The target is a DUF952 domain-containing protein from Rhodococcus, and the sequence shown may be just one domain of it.

Target sequence: MNECIFHVALADDWEGAQRFGEYEGSTRAKTLDQVGFVHAATAGDLEHVLATVYGDLRLPLVVVVVDQDALLAAGVSIRWDERNPSPPGADTRVHRILGAIPLDPDIVLDVLPIEEVGGEWLVPDVSAYTLRDTSR

Its site combines a helical surface, neighbouring strands and several loops. The binder is a nanobody, beginning from this sequence: QVQLQESGGGLVQAGGSLRLSCAASERIYSFKSMGWYRQAPGKEREFVATILSDGNTYYADSVKGRFTISRDNAKNTVYLQMNSLKPEDTAVYYCAALEIDDGDIKFYWGQGTQVTVSS

Predicted complex (target, then binder):
Amino acid sequence: MNECIFHVALADDWEGAQRFGEYEGSTRAKTLDQVGFVHAATAGDLEHVLATVYGDLRLPLVVVVVDQDALLAAGVSIRWDERNPSPPGADTRVHRILGAIPLDPDIVLDVLPIEEVGGEWLVPDVSAYTLRDTSR
Amino acid sequence: QVQLQESGGGLVQAGGSLRLSCAASERIYSFKSMGWYRQAPGKEREFVATILSDGNTYYADSVKGRFTISRDNAKNTVYLQMNSLKPEDTAVYYCAALEIDDGDIKFYWGQGTQVTVSS
Repeated sequence: MNECIFHVALADDWEGAQRFGEYEGSTRAKTLDQVGFVHAATAGDLEHVLATVYGDLRLPLVVVVVDQDALLAAGVSIRWDERNPSPPGADTRVHRILGAIPLDPDIVLDVLPIEEVGGEWLVPDVSAYTLRDTSR
Repeated sequence: QVQLQESGGGLVQAGGSLRLSCAASERIYSFKSMGWYRQAPGKEREFVATILSDGNTYYADSVKGRFTISRDNAKNTVYLQMNSLKPEDTAVYYCAALEIDDGDIKFYWGQGTQVTVSS
């Protein structure tokens, strides 16, 4: 079952990535070189990531929609930090993308602006990407 | 190793109040945020509330106006005051702490405390 993962990026960092053909940002204003990886979340975790990690940040943000299988096929590894899911039966994974994200439309399926309303970030509608057909 | 211990759960009638506590083994001001999540049987984990290191708070829409998150740095504890409780608030409530260490995002979870709201 192929599942999309979602990275919250500064809009300026994503726009800058267009010049190089790959994205080398990471968490908040840090770079891939400074952190060693790019954090990604599942769709179910976007709300709490925006609140807990980016709640105090007031720079424009986007959600980058990444196809995991396409990313792996391009030679970029992904690791999961899965431990101690306190909610029983939930697998609360924190995905770490171990390299730059190529700006290939087969890998980056969409880039969605994140709007701020009333001092809070609103999760964009990612329902089109929450379950992908893996028949291939 | 960060340890979080929830307390204050229990059985309460609809319209009642409870106060949850989460004691941390580390200084709570060193976390980027601390907060509360809940999970009802057969449902996905749901964000409830968080308090950031700068003191700002955020709430899920379902609890705004009824729940209040706060912290006491001297007691190394975060609280969730839950008022006007509804049967829909019935869940296991988990305390969570978020640390950002040089850009690495790490989450720490408590064991959970049961809240049951009877009608």

Numbering runs sequentially along each chain and follows no antibody scheme. The target's helical surface presents Asp45, His48, Val49, Thr52 and Val53. Its strands supply His39 and Arg96, and its loops add Thr27, Asp56 and the stretch from Arg83 to Ala90.

All structures here are predicted, and every binding outcome is computed from them rather than measured. Substitutions are always in the binder, and each variant is built on and compared with the template, the best design so far.

Suppose someone swaps in p.Ser33Asn, p.Tyr58Ser and p.Asp104Glu. Is that an upgrade for binding?

Prediction: No, a downgrade. In the template, binder Ser33 rests against target Thr52, Tyr58 hydrogen-bonds to the target's Arg58 and Gly55 backbone, and Asp104 forms a salt bridge with target Arg96. The variant cannot be placed reliably on the target. Losing the tyrosine's reach may matter, as may lengthening the other two side chains, but the effects cannot be separated.

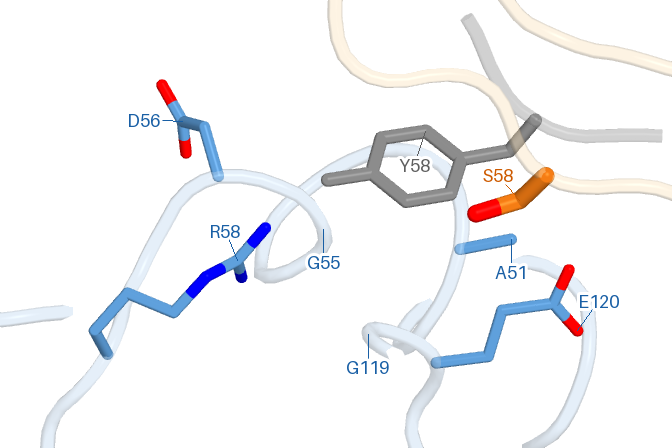
The p.Tyr58Ser site, with the old side chain gray, the new one orange, and target residues including Gly55, Arg58 and Glu120 blue. Only one of the repeated predictions is pictured each time, with dashes for its possible hydrogen bonds; the discussion ignores those that don't recur across predictions.

Does binding get worse or better with p.Gly103Pro and p.Phe107Leu?

Prediction: Worse, most likely. In CDR3, the backbone of Gly103 hydrogen-bonds to target Thr27, while Phe107 lies against target His48. No dependable complex emerges for the variant. Proline restricts the backbone and lacks an amide hydrogen, and leucine gives up an aromatic face, so either could be responsible.

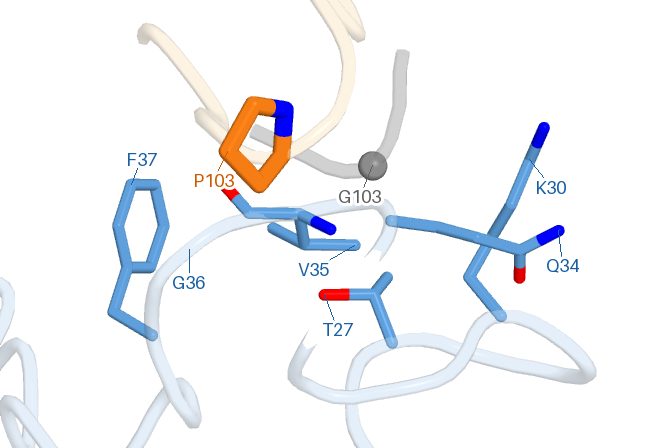
The p.Gly103Pro site near target Thr27, Lys30 and Phe37, with the variant laid onto the template's pose.

True or false: relative to the template, p.Lys32Asp, p.Leu52Arg and p.Ile105Gln together favor binding.

Prediction: True, and this variant becomes the template. In CDR1, Lys32 pairs with target Asp56 but sits near the like charge of target Arg28; its aspartate replacement only grazes target Thr52. In CDR2, Leu52 simply leans on target Gly55 and Asp56, whereas arginine takes over the salt bridge to Asp56 and hydrogen-bonds to the backbone of target Ala51 and Thr52. The positive charge thus seems better placed.

Binder Gln105 keeps contact with target His39 and Val53 and hydrogen-bonds to target Thr27. Elsewhere, binder Ser33 gains hydrogen bonds to target His48 and Thr52, and Tyr37 to target Asp45, although binder Phe47 and Thr50 lose some packing. This comparison alone credits no single substitution.

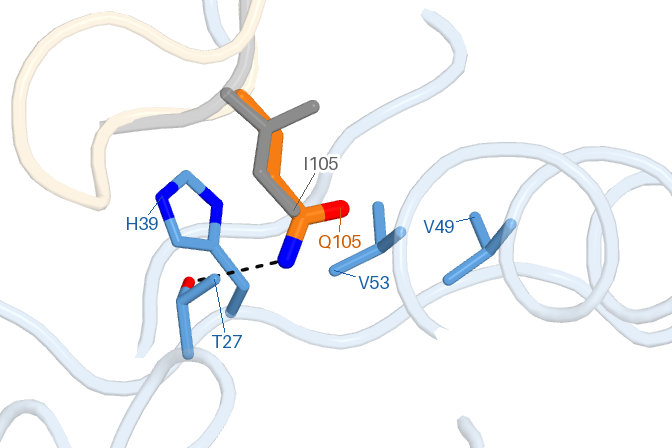
The p.Ile105Gln site among target Thr27, His39, Val49 and Val53.

Does p.Gln105Phe hurt binding?

Prediction: Yes, it hurts. The glutamine fits against target His39 and Val53 and bonds to target Thr27, but with phenylalanine the binder's placement becomes uncertain. A rigid ring may be too bulky for this CDR3 position.

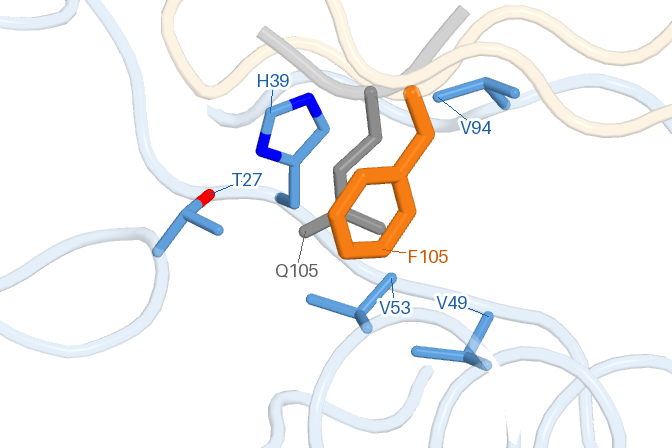
The p.Gln105Phe site with target Thr27, His39, Val53 and Val94.

In terms of binding, is p.Gln105Ile an improvement or a regression?

Prediction: An improvement, and it is carried forward. Isoleucine, the starting residue, still meets target His39 and Val53, without the glutamine's hydrogen bonds. Binder Leu98 gains packing against target His48 and Val49, and Phe107 against target Asp45, while binder Arg52, Ile100 and Lys106 lose some. A compact hydrophobic side chain apparently suits this partly nonpolar surface, which suggests that the earlier gain comes from position 32, position 52 or both.

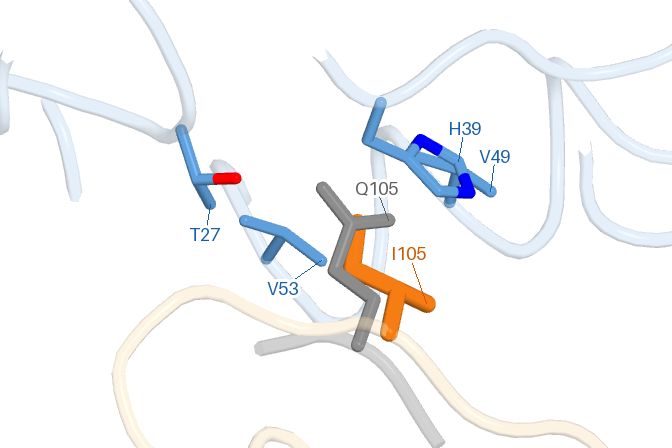
The p.Gln105Ile site with target Thr27, His39, Val49 and Val53.

Should the pair p.Tyr59Phe and p.Lys106Ile be avoided?

Prediction: No, it boosts binding greatly, and both substitutions join the template. Binder residue 59 only brushes target Glu47 with either ring. In CDR3, Lys106 holds a positive charge near target Arg83, whereas isoleucine packs against that arginine. Binder Asp104 also gains a salt bridge to it, and Ile100 regains contact with target Thr52. Relief of charge repulsion is the likeliest explanation, though a contribution from position 59 is not excluded.

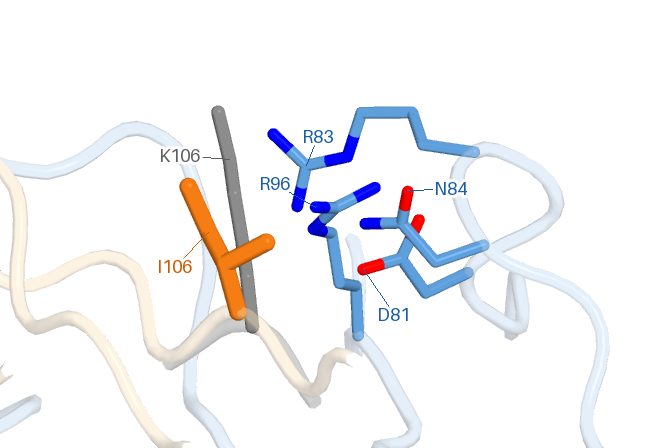
The p.Lys106Ile site beside target Asp81, Arg83, Asn84 and Arg96.

Suppose p.Ile106Arg goes in next. Would that be an upgrade?

Prediction: No, a downgrade. Arginine still touches target Arg83, as isoleucine does, but brings positive charge close to both it and target Arg96. Binder Trp109 also loses contact with target Ser86. Together with the lysine result, this suggests that the patch disfavors a positive partner.

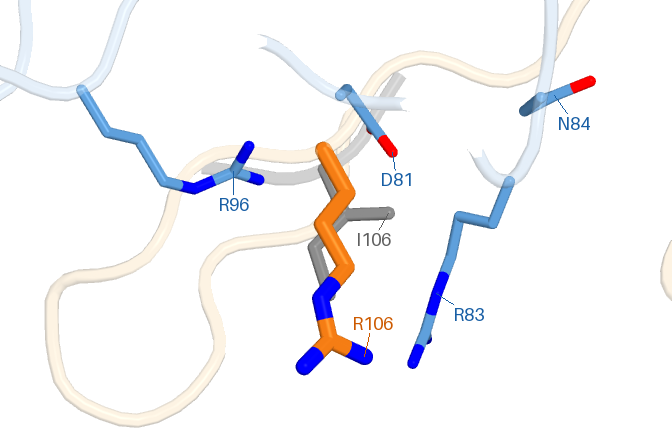
The p.Ile106Arg site beside target Asp81, Arg83 and Arg96.

Can you tell whether binding gets worse or better with p.Leu98Asp and p.Ile105Phe?

Prediction: Far worse, most likely. Binder Leu98 covers target His48, Val49 and Thr52, and Ile105 meets target Thr27, His39 and Val53. The variant has no trustworthy bound arrangement. Burying a carboxylate is probably costly, but phenylalanine at 105 already fares poorly alone, so the aspartate's share is unknown.

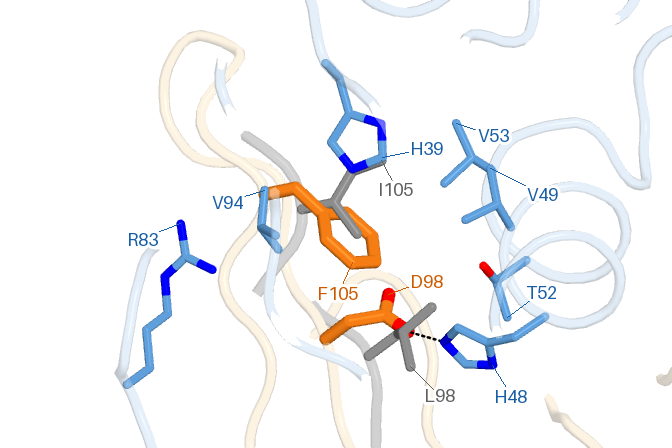
The p.Leu98Asp and p.Ile105Phe sites with target His39, His48, Val49, Thr52 and Val53.

True or false: p.Phe107Val favors binding over the template.

Prediction: False; it strongly disfavors binding. The phenylalanine ring reaches target Asp45, Val49 and Val94. Valine keeps the backbone hydrogen bond to target Asn84 but loses all of that packing. Being hydrophobic is apparently not enough here, as the side chain must also span the gap.

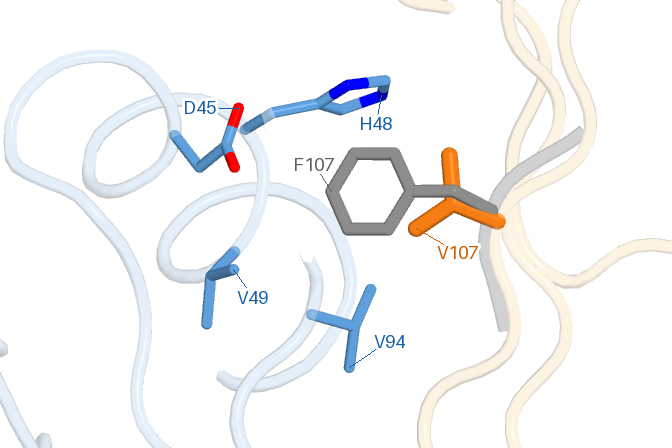
The p.Phe107Val site facing target Asp45, His48, Val49 and Val94.

Do p.Ala96Leu, p.Ile100Phe and p.Asp102Gln hurt binding?

Prediction: Yes, severely. Binder Leu96 presses on target His48, which alanine scarcely reaches. Binder Phe100 keeps target Val53 but trades target Thr52 for Thr27 and Arg28, and binder residue 102 stays peripheral. In the framework, Tyr37 loses its hydrogen bond to target Asp45, and Arg45 its contact with target Ala90. The added bulk may shift the binder, though the contacts single out no culprit.

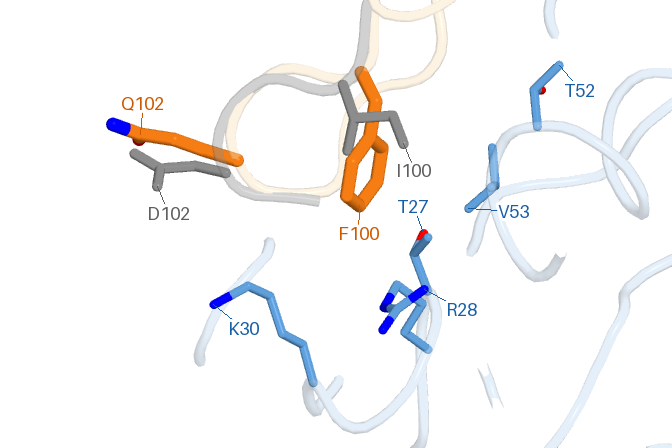
The p.Ile100Phe and p.Asp102Gln sites near target Thr27, Arg28, Lys30 and Val53.

Is the variant with p.Ile100Glu and p.Gly103Asp an improvement or a regression for binding?

Prediction: A large regression. Binder Ile100 sits on target Thr52 and Val53, and Gly103 bonds through its backbone to target Thr27. The variant finds no convincing placement. Glutamate puts charge on a largely nonpolar contact, and aspartate may strain a turn that glycine allows.

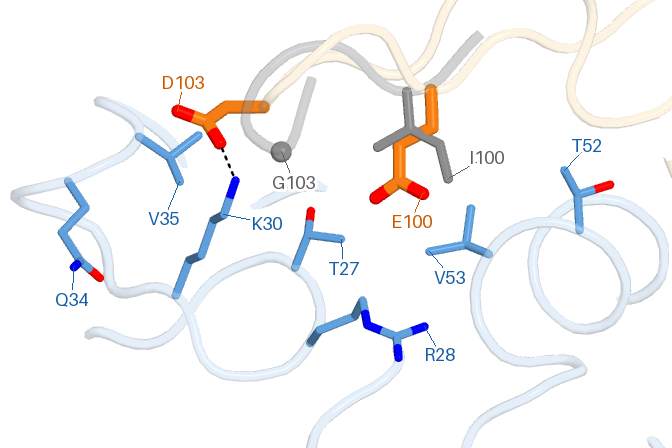
The p.Ile100Glu and p.Gly103Asp sites near target Thr27, Lys30, Thr52 and Val53.

Suppose the template receives p.Asp32Phe. Is binding upgraded?

Prediction: No, it is sharply downgraded. The aspartate makes only glancing contact with target Thr52, yet phenylalanine leaves the complex poorly defined. The contacts do not explain this; crowding or a change in CDR1 shape is possible.

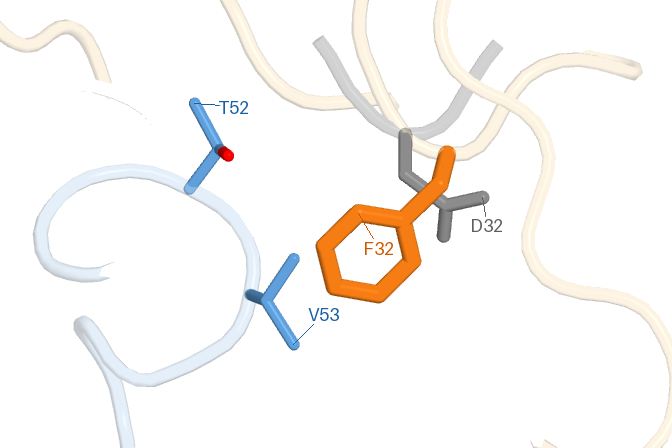
The p.Asp32Phe site next to target Thr52 and Val53.

With p.Arg52His, p.Ala96Gln and p.Ile106Ser, does binding get worse or better?

Prediction: Much worse, most likely. The template has Arg52 paired with target Asp56, Ala96 just reaching target His48, and Ile106 against target Arg83. The variant cannot be positioned with confidence. Histidine, shorter and mostly neutral, is unlikely to replace the salt bridge, and serine offers little packing surface, but none of the three changes is isolated.

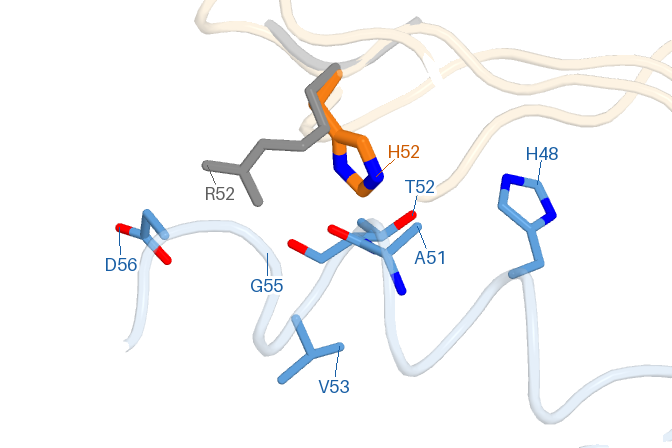
The p.Arg52His site near target Ala51, Thr52, Gly55 and Asp56, with the variant laid onto the template's pose.

True or false: relative to the template, p.Ser33Tyr favors binding.

Prediction: False; it disfavors binding by a wide margin. The serine lies close against the target helix, hydrogen-bonding to its His48 and Thr52. Tyrosine yields no reliable complex. It also has a hydroxyl, but carries it on a ring for which there is probably no room.

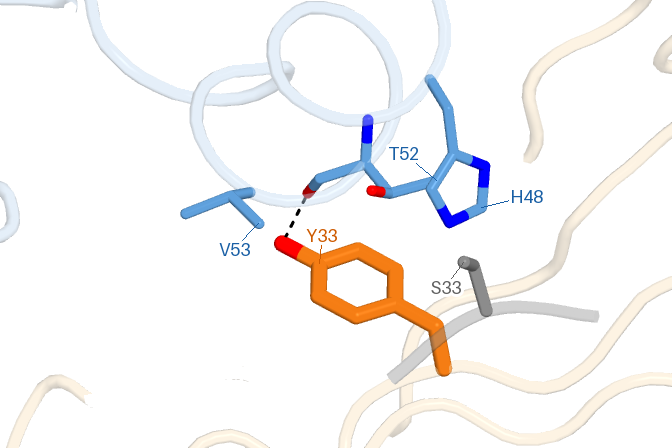
The p.Ser33Tyr site against target His48, Thr52 and Val53.

Does p.Thr50Leu harm binding?

Prediction: Yes, badly. This CDR2 threonine both touches target His48 and hydrogen-bonds to it. With leucine, the binding arrangement is unresolved. Losing the hydroxyl and adding bulk could each disturb the polar network around that histidine.

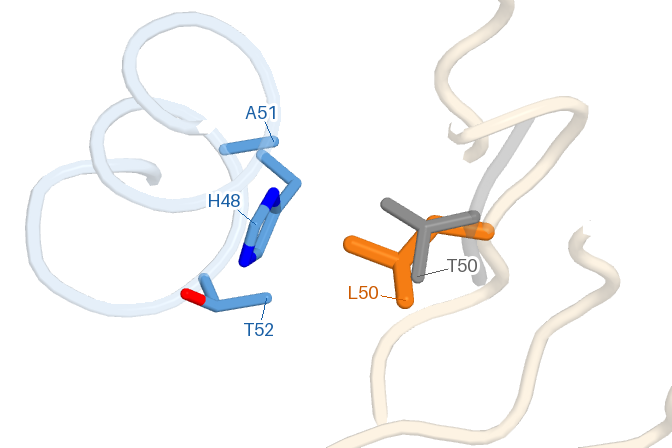
The p.Thr50Leu site against target His48, Ala51 and Thr52.

For binding, do p.Tyr58Phe, p.Ile105Phe and p.Ile106Tyr amount to an improvement or a regression?

Prediction: A major regression. Binder residue 58 keeps its contacts with target Ala51 and Glu120. Binder Phe105 leaves target Thr27 and extends to target Val49 and Val94, while Tyr106 meets target Asp81 as well as Arg83. However, binder Asp104 loses its salt bridge to target Arg83, Ile100 leaves target Thr52, and Trp109 leaves target Ser86. The larger rings seem to gain contacts at their neighbours' expense.

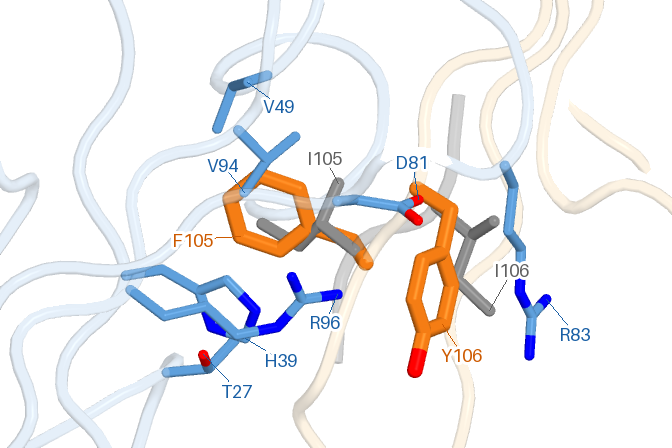
The p.Ile105Phe and p.Ile106Tyr sites with target His39, Val49, Asp81, Arg83 and Val94.

Should p.Ile105Ser together with p.Ile106Leu be avoided?

Prediction: Yes, binding drops steeply. Binder Ile105 nestles against target Thr27, His39 and Val53, and Ile106 against target Arg83. The variant settles into no credible position. Serine's loss of hydrophobic surface is a plausible cause, although leucine's different branching could also matter.

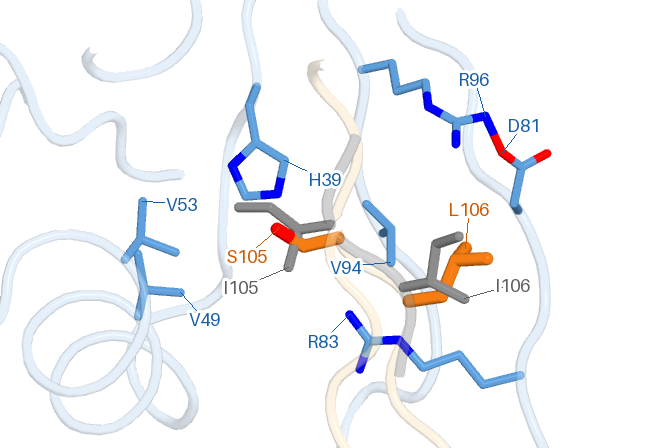
The p.Ile105Ser and p.Ile106Leu sites with target His39, Val53, Arg83 and Arg96.

Suppose someone swaps in p.Ile105Leu and p.Phe107His. Would that be an upgrade for binding?

Prediction: No, a steep downgrade. The template's Ile105 contacts target Thr27, His39 and Val53, and its Phe107 contacts target Asp45, Val49 and Val94. The variant's model is too uncertain to show what survives. Histidine brings a polar ring toward the valines, and leucine changes shape at the same size, so either may spoil the fit.

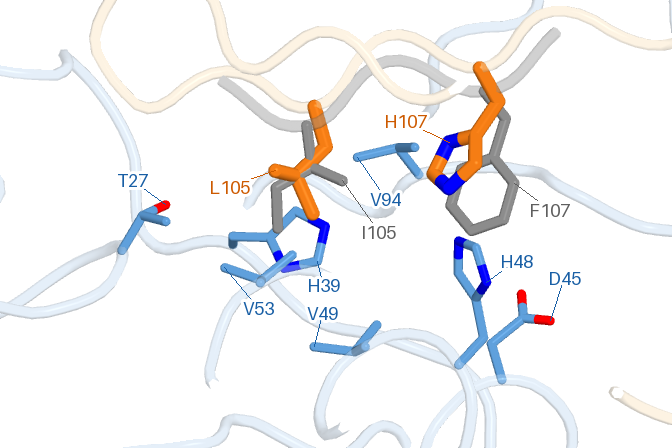
The p.Ile105Leu and p.Phe107His sites with target His39, Asp45, Val49, Val53 and Val94.

The best design overall carries p.Lys32Asp, p.Leu52Arg, p.Tyr59Phe and p.Lys106Ile. Its interface is modelled with confidence, and it is predicted to bind far better than the start.

Final sequence: QVQLQESGGGLVQAGGSLRLSCAASERIYSFDSMGWYRQAPGKEREFVATIRSDGNTYFADSVKGRFTISRDNAKNTVYLQMNSLKPEDTAVYYCAALEIDDGDIIFYWGQGTQVTVSS

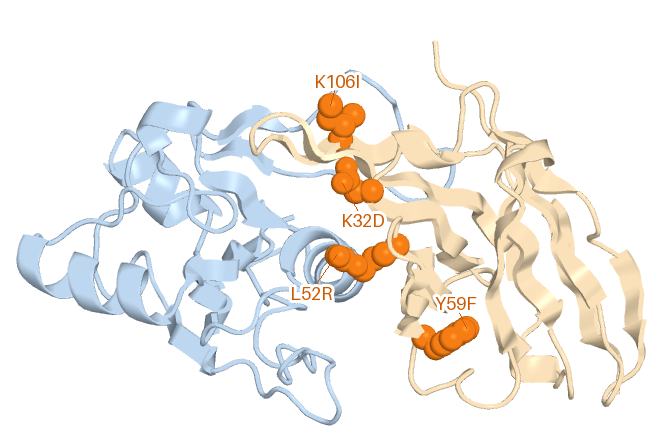
The whole final complex, with the target pale blue, the binder pale orange, and side chains that differ from the start as orange spheres.

The predictions favor a binder whose CDR3 lays well-fitted hydrophobic side chains across the site: Leu98 and Ile100 on the target helix, a compact Ile105 against target His39 and Val53, and the ring of Phe107 reaching target Val49 and Val94. Near target Arg83 and Arg96, they favor an acidic Asp104 and an uncharged Ile106.

Around target His48 and Thr52, the preferred binder residues are the small hydrogen-bonding Ser33 and Thr50, supported by framework Tyr37. Binder Arg52, accompanied by Asp32, supplies a long positive side chain for target Asp56.

In the binder, the predictions argue against positive charge at 106, large rings at 32, 33 or 105, leucine at 50, and a short side chain such as valine at 107. Acidic residues at 98 or 100 and replacements for Gly103 also look unfavorable, though that evidence comes only from combined substitutions.